Designing a minibinder against a STAS domain-containing protein

The target is a STAS domain-containing protein from Betaproteobacteria: MRREGERAVVSGSVTLSNARALLEEGREQLKAGVRTIDLGEVTELDSSLLAVLLAWQREARAANVALVVERLPQGLETIARLYGVEALLSGSPAQH

The starting design is a minibinder of 66 residues: SSKEDEAWEILDELQDQVFNLADEALKEIEESELSEEEKEKKKKEVKKKINPLLLQPIRIFHNLIS

Co-folded model of the target and the binder:
Amino acid sequence: MRREGERAVVSGSVTLSNARALLEEGREQLKAGVRTIDLGEVTELDSSLLAVLLAWQREARAANVALVVERLPQGLETIARLYGVEALLSGSPAQH
Amino acid sequence: SSKEDEAWEILDELQDQVFNLADEALKEIEESELSEEEKEKKKKEVKKKINPLLLQPIRIFHNLIS
């Protein structure tokens, strides 16, 4: 992922082939002060990206920091809504 | 809450199990003597089988925090 201050941009493909590597990279970025994940440059994805995003949110919760996800792909947003976790991906459970 | 903390821990454990299953299967294919074309075909089949397994932990998590 590419770093823009406290914002990290994920690009390219996120599938089972690289999901663990991306997960570990994001853990390091959270430690380095990243608080926003931008998905607008992701070109290929499967359900592994949803799993990665939730794992990052768990880490942020454990560290008592807020992690914001921007430009969530529509397909992933639909799946997250279906499985009842959309609010966790948008960063604020209190949003309307 | 203790219940919410437990739910997050269960999600983490189940997702890790699915990622481990995927890592082992994909590594075995990559290290095989198959042609690159056959490796790609087998990797696609493994991904198709394992991807649905990633959704079950999320369903369980949602039920625990609902």

The binder lays two helices across a largely helical site. There the target offers a nonpolar stretch that includes Leu16, Ala19, Leu50, Ala51, Leu54, Val85 and Leu88, along with Tyr83, a polar patch at Asp46, Ser47 and Ser48, and the positive charges of Arg20, Arg58 and Arg61.

Every structure and binding outcome here is a computed prediction, and none is measured. Each variant is made from the baseline, the best design so far, and compared with it.

1. Is predicted binding tighter or looser after H62K, which replaces a second-helix histidine resting on the target's Tyr83 and Gly84? Tighter, and this becomes the baseline. The lysine leaves Tyr83 and hydrogen-bonds to the backbone of Gly84, while binder Asp12 gains a salt bridge to target Arg27. The benefit may come from a small resettling of the interface more than from lysine's own chemistry.

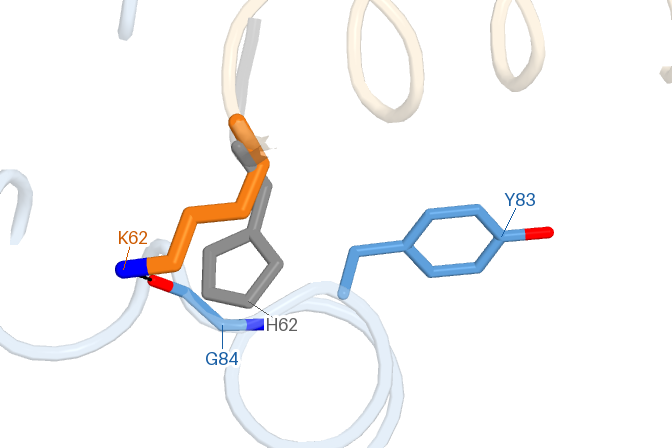
H62K is shown with the old side chain in gray, the new one in orange, and target Tyr83 and Gly84 in blue. Here and below, any dashes link polar atoms that lie close in one sampled model; the description keeps to bonds found in a majority of the models.

2. Should W8V/E9D/K47L/F61L be carried forward? Binder Trp8 lies against target Leu54, Arg58, Arg61 and Leu88, and Glu9 grazes Arg58. On the binder's second helix, Lys47 meets target Leu16 and Ser17, and Phe61 covers target Val85 and Leu88. No; the set is predicted to undermine binding severely. The binder has no reliable placement, so new contacts cannot be read. Shrinking two aromatic side chains plausibly hollows out the interface, though no edit can be blamed alone.

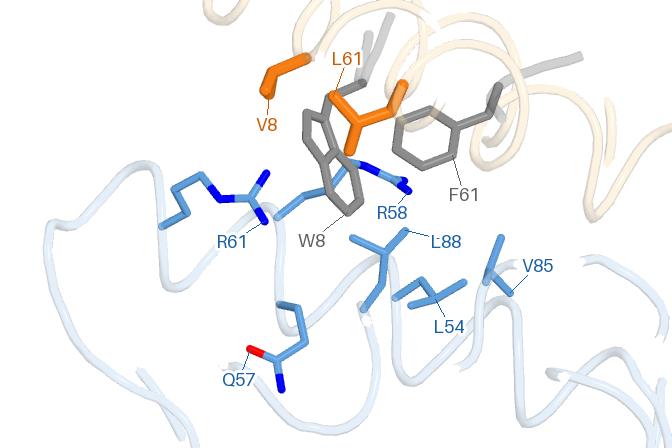
W8V and F61L appear with target Leu54, Gln57, Arg58, Arg61, Val85 and Leu88.

3. Is E4M/E9I/D16G/L26F expected to bind more strongly than the baseline? In the binder's first helix, Glu4 and Asp16 form salt bridges with target Arg61 and Arg20, Glu9 skims target Arg58, and Leu26 just reaches target Leu16 and Ser17. No, it is predicted to be weaker and is dropped. Phe26 settles onto Leu16 and Ser17, but both salt bridges disappear. Those losses, perhaps with glycine's tendency to loosen a helix, probably outweigh any added packing.

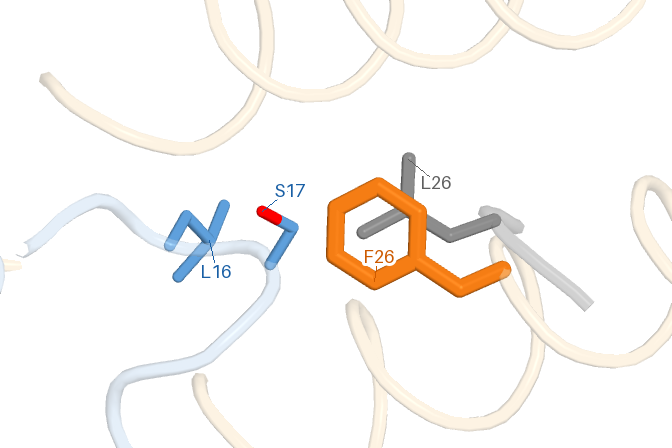
L26F is shown beside target Leu16 and Ser17.

4. Does modelled binding tighten or loosen with D16Y/N20Q/D23L/I58A? Binder Asp16, Asn20 and Asp23 all make polar contacts with target Arg20, while binder Ile58 nestles among target Leu50, Leu54, Tyr83 and Val85. It loosens greatly, and the baseline stands. No dependable complex emerges. Removing the arginine's acidic partners could be responsible, as could the cavity left by alanine, or both.

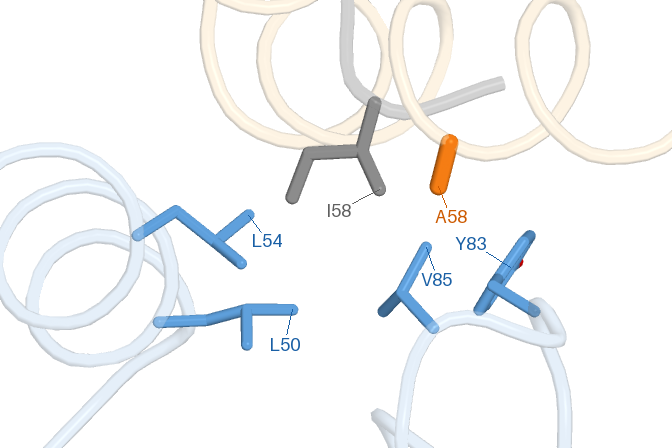
I58A is shown among target Leu50, Leu54, Tyr83 and Val85.

5. Does F19K/I50V belong in the next round, given that binder Phe19 sits on target Leu16 and Ala19, and binder Ile50 on that same leucine? No; predicted binding suffers badly, and the binder's position becomes uncertain. A charged lysine on a nonpolar surface is the likelier cause, since burying a charge is costly, but the shorter valine may contribute.

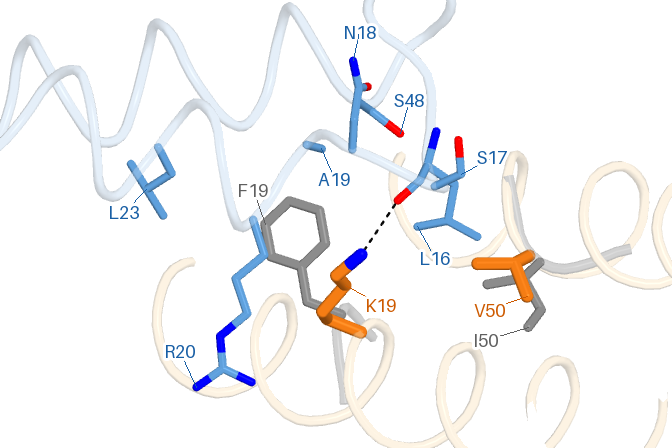
F19K and I50V appear near target Leu16, Ala19, Arg20, Leu23 and Ser48.

6. Is R59S, which shortens a second-helix arginine leaning on target Tyr83, a stronger binder in the prediction? No, about equivalent, and it is not adopted. Serine still touches the tyrosine, suggesting that arginine's length and charge add little here.

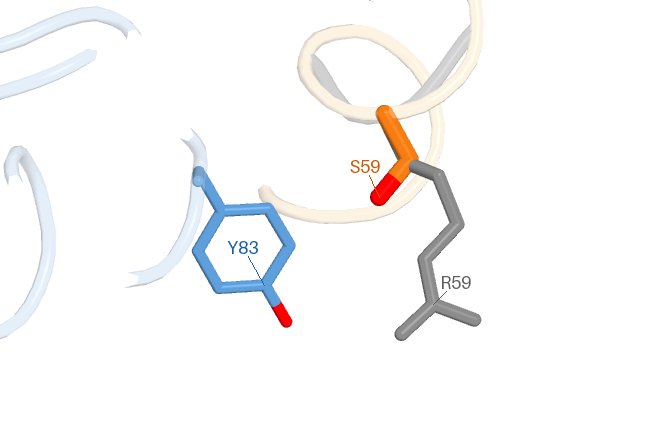
R59S is shown next to target Tyr83.

7. Should we expect tighter or looser binding from N51F/L54S? Binder Asn51 hydrogen-bonds to target Asp46 and Ser47, and binder Leu54 fits against target Leu16, Ser47 and Ser48. Far looser, by the prediction, so the pair is discarded. With no trustworthy bound structure, we can only infer why: phenylalanine cannot make the side-chain hydrogen bonds, and serine supplies little of leucine's nonpolar bulk.

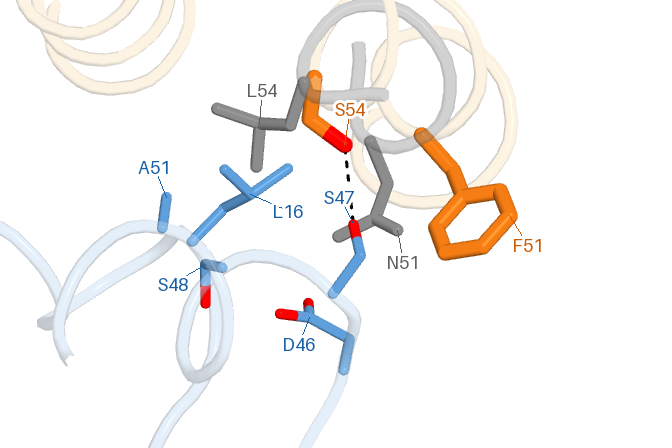
N51F and L54S appear with target Leu16, Asp46, Ser47, Ser48 and Ala51.

8. Is Q15W/L54Q worth keeping? It changes the same binder leucine along with first-helix Gln15, which touches target Ala51. No; computed binding falls sharply, with no convincing arrangement of the chains. Tryptophan may crowd the interface, but this variant and the previous one both put a polar residue at binder position 54, which suggests a need for a hydrophobic one.

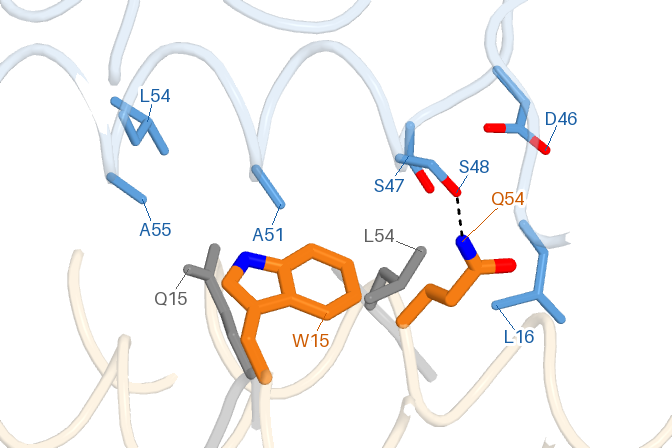
Q15W and L54Q are shown near target Leu16, Ser47, Ser48, Ala51 and Leu54.

9. Does N20D, which puts a charge on a binder residue that hydrogen-bonds to target Arg20, make a stronger predicted binder? No, much the same, and the baseline stays. The hydrogen bond becomes a salt bridge, but binder Asp16 and Asp23 already pair with this arginine, so another acid may have little to add.

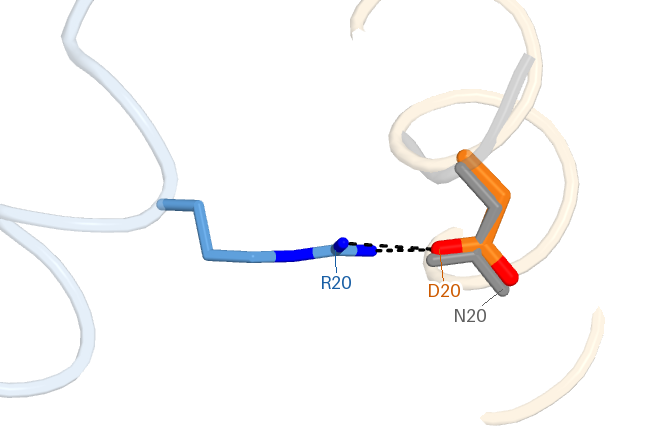
N20D is shown with target Arg20.

10. Is the computed hold tighter or looser after F19H/L26V? Binder Phe19 covers target Leu16 and Ala19, while binder Leu26 only brushes target Leu16 and Ser17. Much looser, and neither edit is kept. The binder cannot be placed with confidence. Histidine retains a ring but is smaller and more polar, so lost hydrophobic packing is a reasonable guess, although valine's part is not separated.

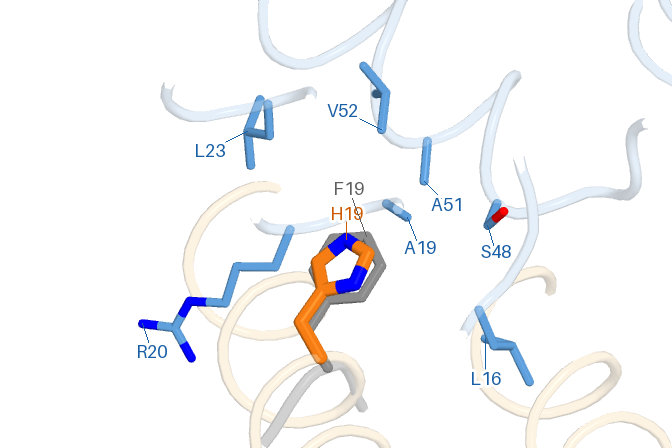
F19H appears among target Leu16, Ala19, Arg20, Leu23, Ala51 and Val52.

11. Should L26F/L54F go forward? It enlarges two binder leucines, one at the fringe of target Leu16 and Ser17, the other seated on target Leu16, Ser47 and Ser48. Yes; it is predicted to boost binding and becomes the baseline. Phe26 makes fuller contact with Leu16 and Ser17, and Phe54 keeps the leucine's partners while reaching target Ala51. Binder Phe19 also gains target Arg20 and Ala51. The rings probably fill the space around Leu16 better, though neither is tested alone.

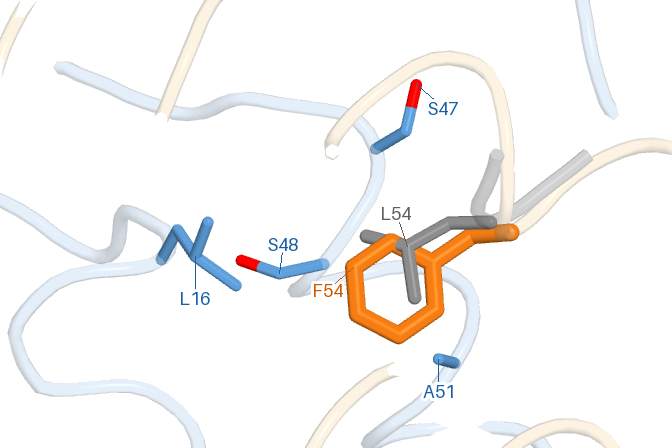
L54F is shown against target Leu16, Ser47, Ser48 and Ala51.

12. Is S2I expected to outdo this baseline, when binder Ser2, at the start of the first helix, has no lasting contact with the target? No, the two are predicted to be about equal, and serine stays. Isoleucine finds no partner either, presumably because it lies too far away.

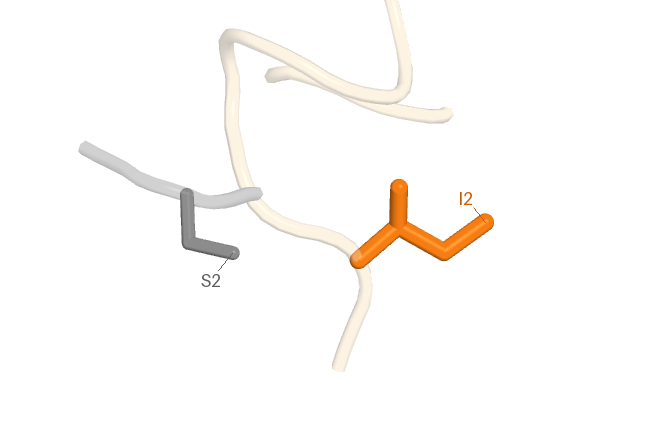
S2I is shown with the old binder laid onto the new pose and no target residue near enough to draw.

13. Will predicted binding be tighter or looser with E9D/N20D/K43R/R59S? On the binder, Glu9 hardly reaches target Arg58, Asn20 hydrogen-bonds to target Arg20, Lys43 has no steady partner, and Arg59 rests on target Tyr83. Tighter, and all four edits enter the baseline. Asp9 and Asp20 form salt bridges with Arg58 and Arg20, Ser59 stays on Tyr83, and Arg43 remains unengaged. Since N20D and R59S each changed little on an earlier baseline, the Asp9 bridge is an attractive explanation, but the edits may act together.

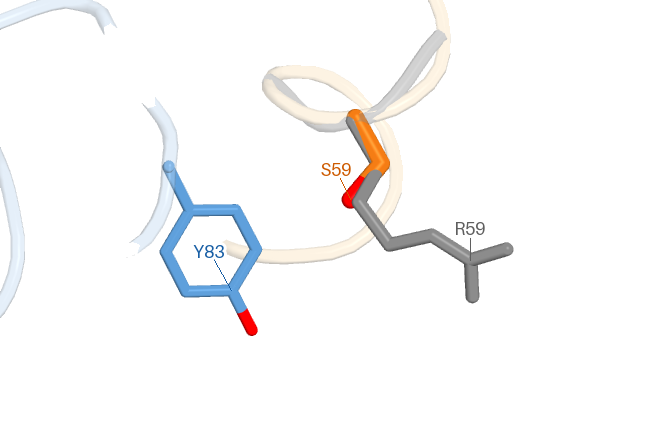
R59S appears beside target Tyr83.

14. Does V46A/K62H earn a place? Binder Val46 lightly touches target Leu16, and binder Lys62 hydrogen-bonds to the backbone of target Gly84. It is optional; modelled binding seems unaffected, and the baseline is unchanged. Alanine still grazes Leu16, and histidine now makes the same backbone bond, so lysine appears dispensable in this setting.

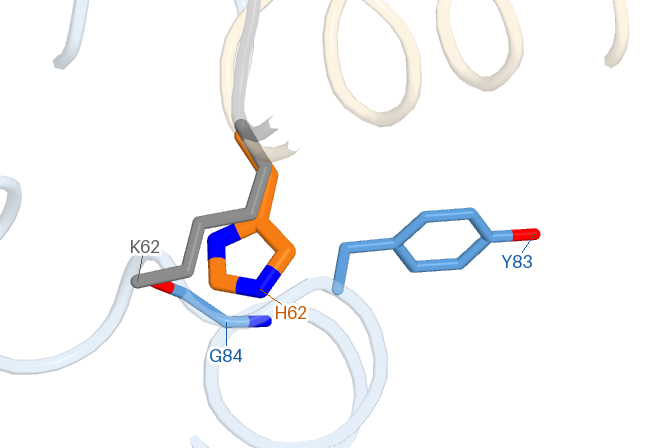
K62H is shown with target Tyr83 and Gly84.

15. Is L55F/K62F a stronger predicted binder, with rings replacing binder Leu55, on target Tyr83, and binder Lys62, on target Gly84? No, roughly equivalent, and it is set aside. Phe55 adds contacts with target Ser47 and Ile79, while Phe62 touches Gly84 without the hydrogen bond. Gain and loss may cancel, or both may be unimportant.

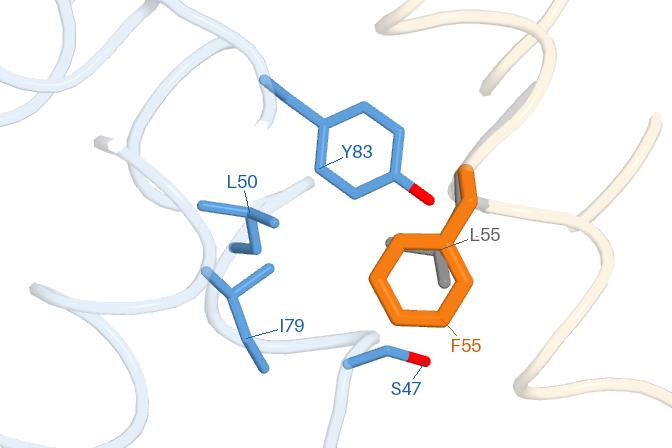
L55F appears among target Ser47, Leu50, Ile79 and Tyr83.

16. Does F19K/D20N tighten or loosen the modelled complex? Binder Phe19 now lies on target Ala19, Arg20 and Ala51, and binder Asp20 pairs with that arginine. It loosens it drastically and is rejected. No credible binding geometry remains. Asparagine served well at position 20 in earlier baselines, so suspicion falls on lysine, which removes the ring and brings positive charge close to Arg20.

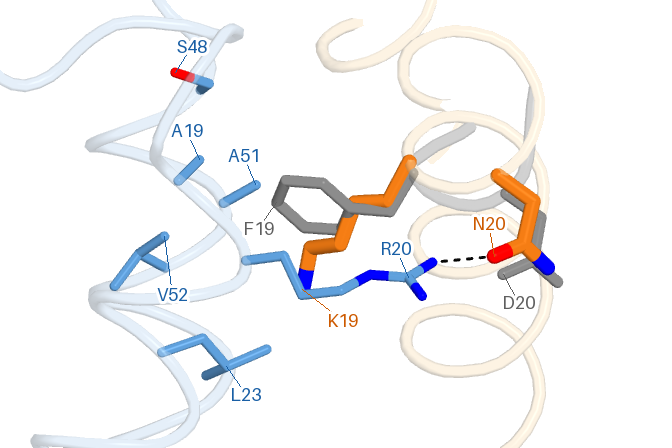
F19K and D20N are shown near target Ala19, Arg20, Leu23, Ser48, Ala51 and Val52.

17. Should D5S/N51H be taken up? Binder Asp5 forms a salt bridge with target Arg61, and binder Asn51 hydrogen-bonds to target Asp46 and, through its backbone, Ser47. Either way will do; predicted binding hardly moves, and the baseline is retained. Ser5 loses the bridge, while His51 lies against Asp46 and Ser47 and hydrogen-bonds to the latter. The bridge may be expendable because binder Glu4 also pairs with Arg61, or histidine may compensate.

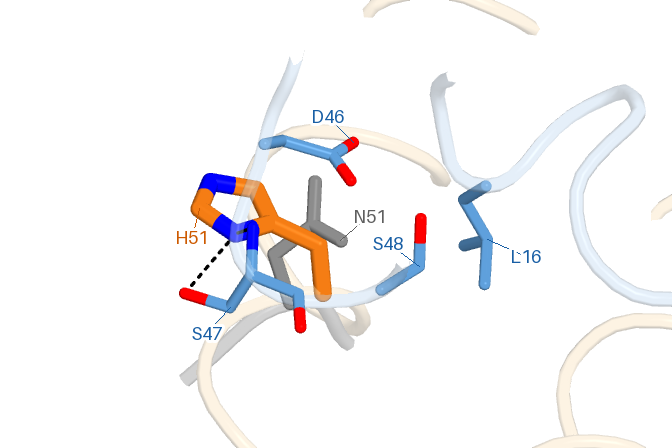
N51H is shown with target Leu16, Asp46, Ser47 and Ser48.

The best design overall is variant 13, which carries E9D/N20D/L26F/K43R/L54F/R59S/H62K and is predicted to bind far better than the start, with a confidently modelled interface: SSKEDEAWDILDELQDQVFDLADEAFKEIEESELSEEEKEKKRKEVKKKINPLFLQPISIFKNLIS

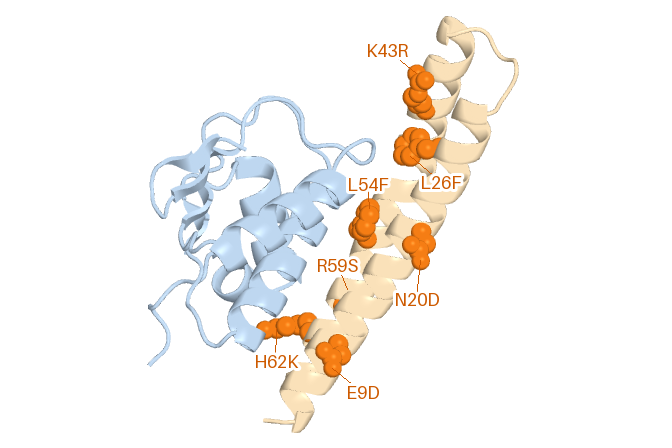
The whole final complex is shown with the target in pale blue, the binder in pale orange, and side chains that differ from the start as orange spheres.

What, then, does this target want? The predictions favor large hydrophobic side chains at binder positions 19 and 54, with phenylalanine at both in the best design. Together with binder Phe26 and Ile50, they cover the surface around target Leu16, Ala19 and Ala51. Binder Trp8, Ile58 and Phe61 cover a second patch around target Leu54, Val85 and Leu88, where bulk also seems to matter, though the evidence for both patches comes from combined edits.

Around this core, the predictions favor acids along the binder's first helix, at positions 4, 9, 12, 16, 20 and 23, facing the target's arginines, and a hydrogen-bonding side chain such as asparagine or histidine at position 51. Binder positions 2, 5, 46, 55, 59 and 62 appear more forgiving, and an extra contact does not always improve predicted binding. The changes to avoid, on this evidence, are polar or charged residues at binder positions 19 and 54, smaller side chains on the second patch, and the removal of several acids at once.